Side-chain recognition between an antibody Fv and a cupin protein

A glycine with no side chain to shield its backbone sits in a surface loop of the target, a bacterial cupin domain-containing protein. The site around it also takes in strands bearing nonpolar side chains and a short helical stretch. The binder is an antibody Fv. All structures and outcomes here are computed, and none has been tested by experiment.

Target sequence: MTDKGPEPFVTDIEDATLGNTAFRDTLWTGKYLQLTVMSIPPGGVVGGEIHDDHDQFIRIESGKAQVVMGPAKDDITFDETVGDDWIALIPAGKFHNIINIGDEDLKLYSLYGPPEHKPGTRHETFADACADPQETDMV

Starting design: VH: QVQLQESGAGLVKPSETLSLTCGVAGGSIKYKFVSWIRQPPGKGLEWIGEIFSSEHTRYNPSLKSRVTISVDTSKSQFSLKLSSVTAADTAVYYCARRDIESVIAYLFDYWGQGTLVTVSS VL: DIQMTQSPSILSASVGDRVTITCRASQSIYGILAWYQQKPGKAPTLVIYDASTLLSGVPSRFSGTESGTEFTLTISSLQPDDFATYYCQQALKLPFTFGQGTKLEIK

Binder residues are marked HC for the heavy chain or LC for the light chain, and unmarked residues belong to the target. Numbering runs sequentially along each chain. Each candidate is made from and compared with the template, the best design so far.

The first candidate changes HC Phe33 to Thr in CDR-H1 and is a poorer predicted binder. In the template, the ring lies against Gly43, the loop glycine, and Ile99 on a strand. Threonine is probably too short to span that gap, although the candidate yields no reliable bound structure to confirm this. The phenylalanine stays.

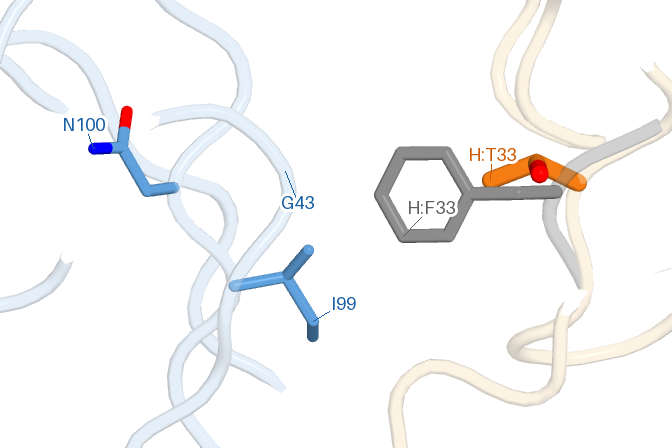
HC Phe33 to Thr is overlaid on the template's pose near Gly43, Ile99 and Asn100, with the old side chain gray, the new one orange and target residues blue. These views use one predicted model apiece and draw its polar contacts as dashes; the text goes by what most predictions agree on, which may be fewer bonds.

Mutating HC Arg58 to Phe in CDR-H2 gives a better predicted binder. The arginine hydrogen-bonds to the backbone of Asn100 and Ile101 and rests against Ile101 and Asp103. The phenylalanine instead covers Pro42, Gly43 and Ile101. A flat ring seems to suit this largely nonpolar patch well enough to outweigh the lost bonds, as well as the lost packing of HC Arg98 on Gly43 and HC Glu101 on Lys73. This candidate becomes the template.

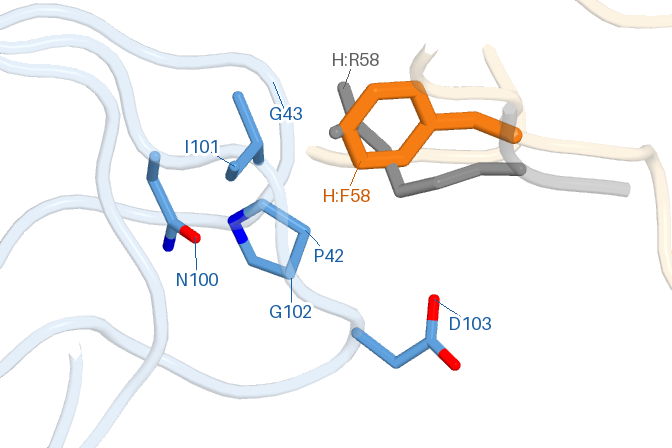
HC Arg58 to Phe is shown with Pro42, Gly43 and Asn100 through Asp103.

The next candidate combines HC His56 to Phe in CDR-H2 with HC Glu101 to Phe in CDR-H3, and it is a better predicted binder. HC position 56 meets Ile101 both before and after. At HC position 101, the glutamate lies against Phe95, while the new ring reaches Lys73 as well. Either mutation may help by placing nonpolar surface against a nonpolar neighbor, but their effects cannot be separated. Both are carried forward.

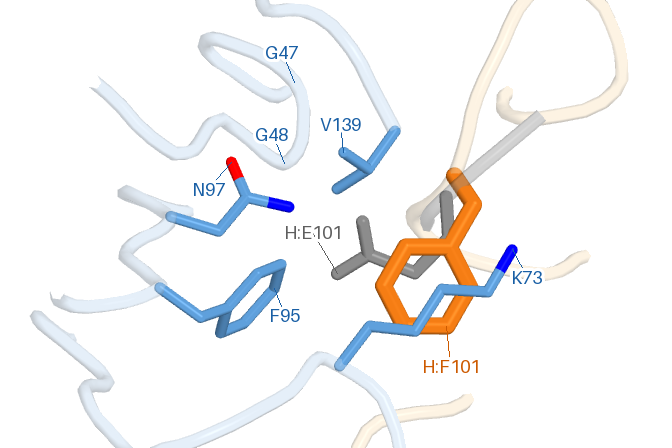
HC Glu101 to Phe is shown near Lys73, Phe95 and Asn97.

A poorer predicted binder results from HC Phe58 to Ala. The methyl group makes no lasting contact where the ring covers Pro42, Gly43 and Ile101. HC Glu55 now meets Ile101 and HC Phe56 meets Gly43, but these additions apparently fail to replace the ring. The template is unchanged.

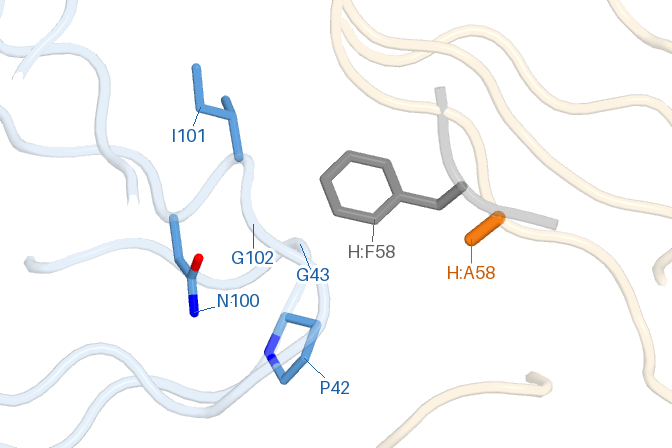
HC Phe58 to Ala is shown beside Pro42, Gly43 and Ile101.

With LC Gly31 to Asn in CDR-L1, predicted binding is about the same. The glycine has no persistent contact with the target, and the asparagine only grazes Thr125, Ala127 and Asp128, presumably too lightly to matter. The template keeps its glycine.

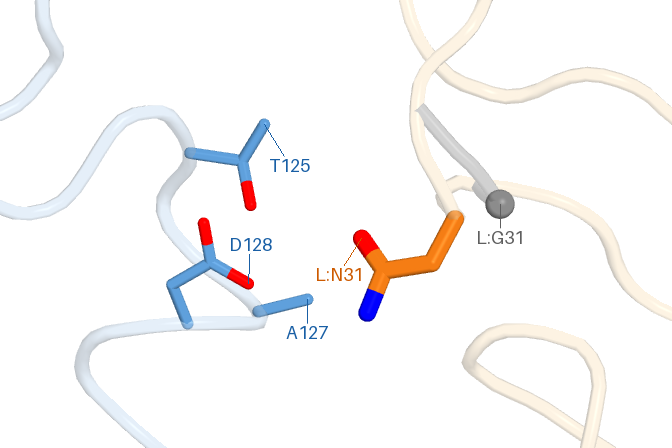
LC Gly31 to Asn is shown facing Thr125, Ala127 and Asp128.

Changing HC Phe52 to Leu in CDR-H2 makes a poorer predicted binder. The ring sits against Gln66, Ile99 and Ile101, which leucine only just reaches, and HC Phe33 also loses Ile99. Gains elsewhere do not make up the difference: HC Ser54 hydrogen-bonds to Gln66, HC Phe58 meets Gly102 and HC Phe101 meets Val68. The position appears to need breadth as well as nonpolar character, and the mutation is dropped.

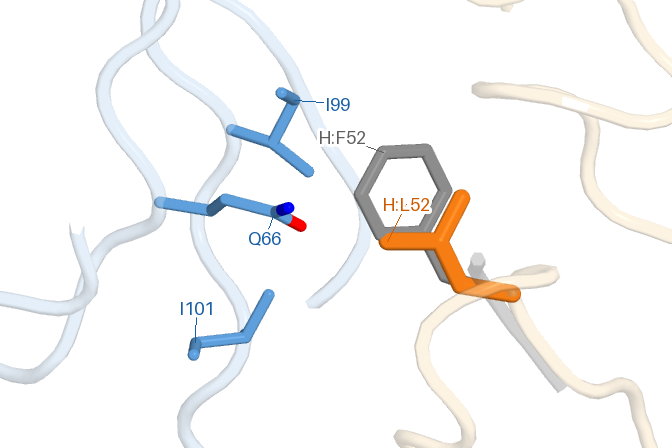
HC Phe52 to Leu is shown with Gln66, Ile99 and Ile101.

The candidate carrying HC Phe58 to Asn and, in CDR-H3, HC Tyr106 to Met is a far poorer predicted binder. It removes the ring over Pro42, Gly43 and Ile101 along with the ring against Gly44 and Phe126. No dependable placement on the target emerges. Lost aromatic cover around the glycine loop is a plausible cause, though each mutation's share is unknown. Neither is kept.

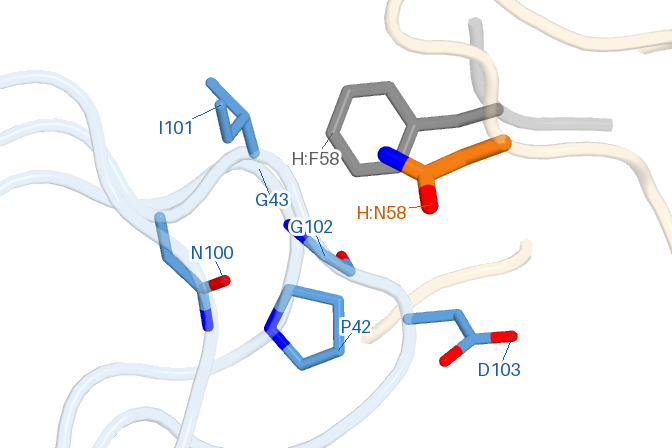
HC Phe58 to Asn is shown near Pro42, Gly43 and Ile101.

Pairing HC Arg98 to Glu with HC Tyr106 to Trp, both in CDR-H3, produces a much poorer predicted binder. In the template, the arginine hydrogen-bonds to the backbone of Gly43, and the tyrosine fits against Gly44 and Phe126. Charged glutamate cannot donate such a bond, and tryptophan may be too bulky. Both explanations are tentative, since the mutations come together and the bound arrangement is uncertain. The template stands.

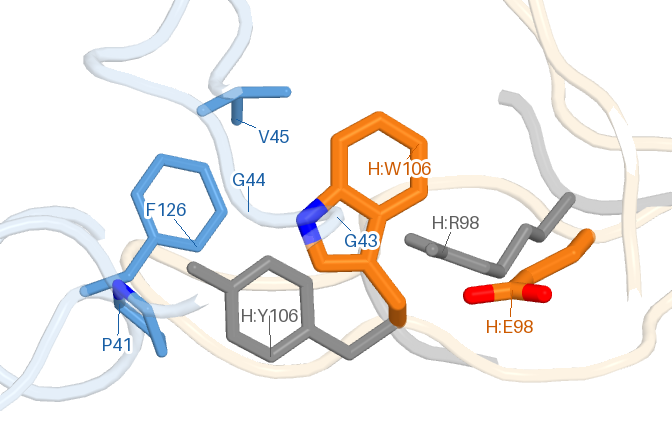
HC Arg98 to Glu and HC Tyr106 to Trp are overlaid on the template's pose near Gly43, Gly44, Val45 and Phe126.

In CDR-H1, HC Tyr31 to Gln together with HC Phe33 to Gln yields a far poorer predicted binder. The tyrosine rests on Val68, Ile76 and Asp79 and hydrogen-bonds to Asp79, while the phenylalanine bridges Gly43 and Ile99. Flexible, polar glutamines probably cover these surfaces badly, but the candidate cannot be positioned with confidence. Both rings are retained.

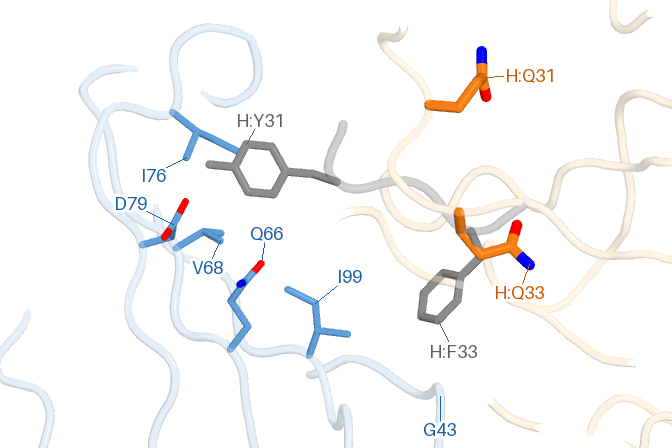
HC Tyr31 to Gln and HC Phe33 to Gln are overlaid on the template's pose with Gly43, Val68, Ile76, Asp79 and Ile99.

The mutation HC Ile100 to Pro in CDR-H3 gives a better predicted binder. Proline keeps the backbone hydrogen bond to Asn97 and the contact with Ile99, while giving up Val45. Its neighbor HC Phe101 gains contacts with Val68 and Ile76 and a backbone hydrogen bond to Lys73. Because proline restricts the backbone, it may hold the loop in a shape that seats the adjacent ring more fully. This is the new template.

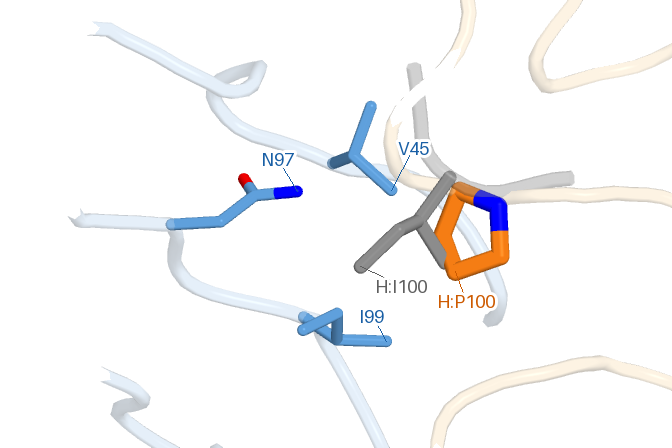
HC Ile100 to Pro is shown with Val45, Asn97 and Ile99.

A candidate with LC Gly31 to Asn and LC Ile32 to Ala in CDR-L1 is a better predicted binder. The isoleucine lies against Thr125 and Ala127, whereas alanine merely brushes Ala127. The asparagine now hydrogen-bonds to Thr125 and to the side chain and backbone of Asp128, and it rests against Ala127 and Asp128. LC Tyr30 also gains Glu124, and LC Leu92 gains Thr125. Since the asparagine alone makes little difference, the smaller neighbor probably lets it approach closely enough to bond. Both mutations enter the template.

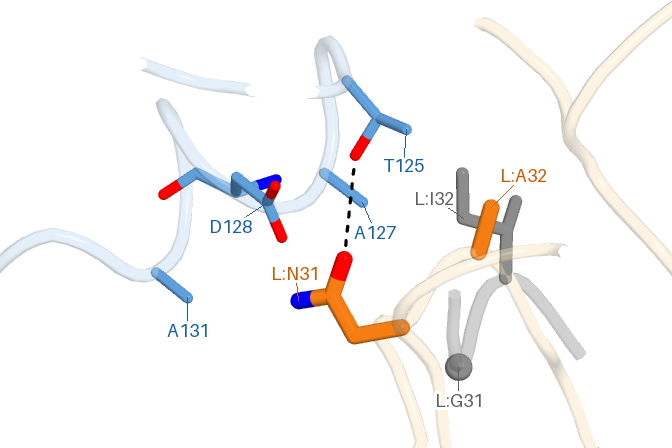
LC Gly31 to Asn and LC Ile32 to Ala are shown beside Thr125, Ala127, Asp128 and Ala131.

Combining HC Tyr31 to Ala with HC Phe101 to Tyr leaves a poorer predicted binder. Alanine gives up the contacts with Val68, Ile76 and Asp79, including the hydrogen bond. HC Tyr101 keeps Val68, Lys73, Phe95 and Asn97 and makes a backbone hydrogen bond to Lys73, but it loses Ile76. LC Asn31 also loses a hydrogen bond to Asp128. The missing CDR-H1 ring is the likelier cause, though no candidate isolates it. Neither mutation is adopted.

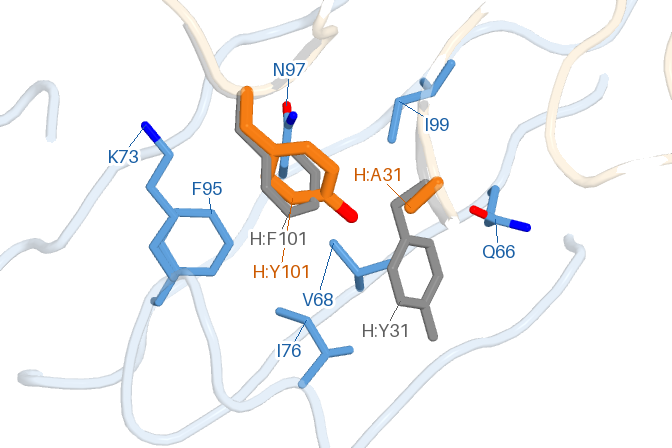
HC Tyr31 to Ala and HC Phe101 to Tyr are shown among Val68, Lys73, Ile76, Phe95 and Asn97.

Mutating LC Tyr30 to Phe in CDR-L1 gives a comparable predicted binder. Either ring lies against Glu124 and Thr125, which suggests that the hydroxyl adds little. The tyrosine remains.

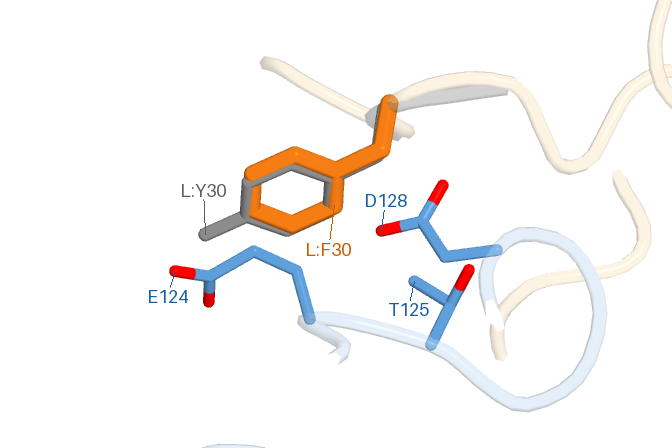
LC Tyr30 to Phe is shown with Glu124, Thr125 and Asp128.

After HC Val103 to Thr in CDR-H3, predicted binding is essentially unchanged. The side chains are alike in shape and both meet Cys130 in the helix, so this contact seems to tolerate a polar group. The template keeps valine.

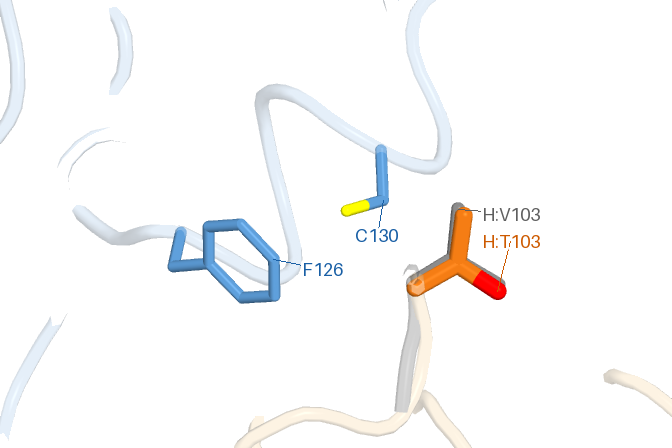
HC Val103 to Thr is shown near Phe126 and Cys130.

HC Arg98 to Lys with HC Pro100 to Thr makes a far poorer predicted binder. The shorter lysine only skims Gly43, without arginine's hydrogen bond. Threonine preserves the interactions with Asn97 and Ile99 and adds Val45, much as isoleucine does. Elsewhere, HC Tyr106 gains Pro41 and LC Leu92 loses Thr125. The missing bond, a more flexible CDR-H3, or both could account for the decline. The mutations are set aside.

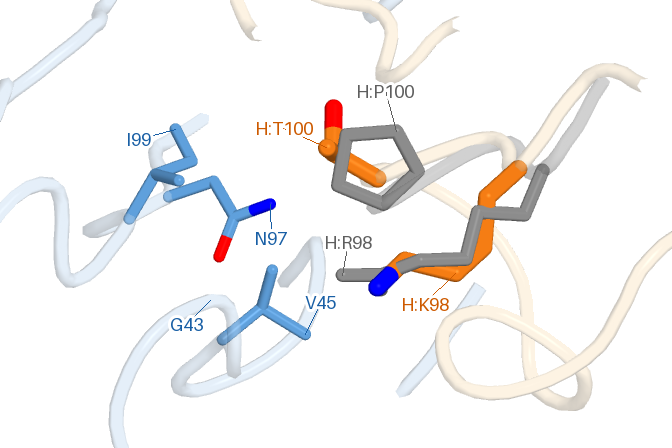
HC Arg98 to Lys and HC Pro100 to Thr are shown with Gly43, Val45, Asn97 and Ile99.

The best design of the series carries HC His56 to Phe, HC Arg58 to Phe, HC Ile100 to Pro, HC Glu101 to Phe, LC Gly31 to Asn and LC Ile32 to Ala. It is a far better predicted binder than the starting design, and its interface is modelled with confidence.

Final design: VH: QVQLQESGAGLVKPSETLSLTCGVAGGSIKYKFVSWIRQPPGKGLEWIGEIFSSEFTFYNPSLKSRVTISVDTSKSQFSLKLSSVTAADTAVYYCARRDPFSVIAYLFDYWGQGTLVTVSS VL: DIQMTQSPSILSASVGDRVTITCRASQSIYNALAWYQQKPGKAPTLVIYDASTLLSGVPSRFSGTESGTEFTLTISSLQPDDFATYYCQQALKLPFTFGQGTKLEIK

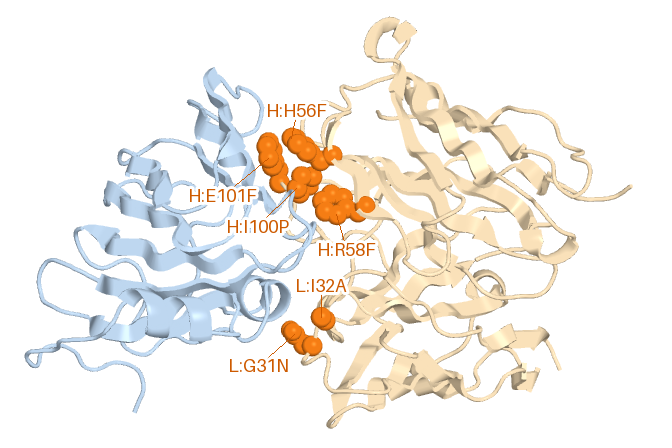
The final complex is shown with the target pale blue, the binder pale orange and side chains that differ from the start as orange spheres.

Against this target, the predictions favor an aromatic heavy-chain surface over Pro42, Gly43, Ile99 and Ile101. The clearest evidence is for HC Phe33, HC Phe52 and HC Phe58, each tested on its own. Paired mutations give less direct support to HC Phe56, to HC Tyr31 and HC Phe101 around Val68 and Ile76, to HC Tyr106 beside Gly44 and Phe126, and to HC Arg98 as a donor to the Gly43 backbone.

The predictions also favor residues that seem to help a neighbor into place: proline at HC position 100, and a small alanine at LC position 32 next to an asparagine that bonds to Thr125 and Asp128. LC position 30 and HC position 103 tolerate the conservative changes tried. The changes to avoid, by these predictions, are smaller or polar replacements for the central rings and, less certainly, any loss of the arginine's bond to Gly43.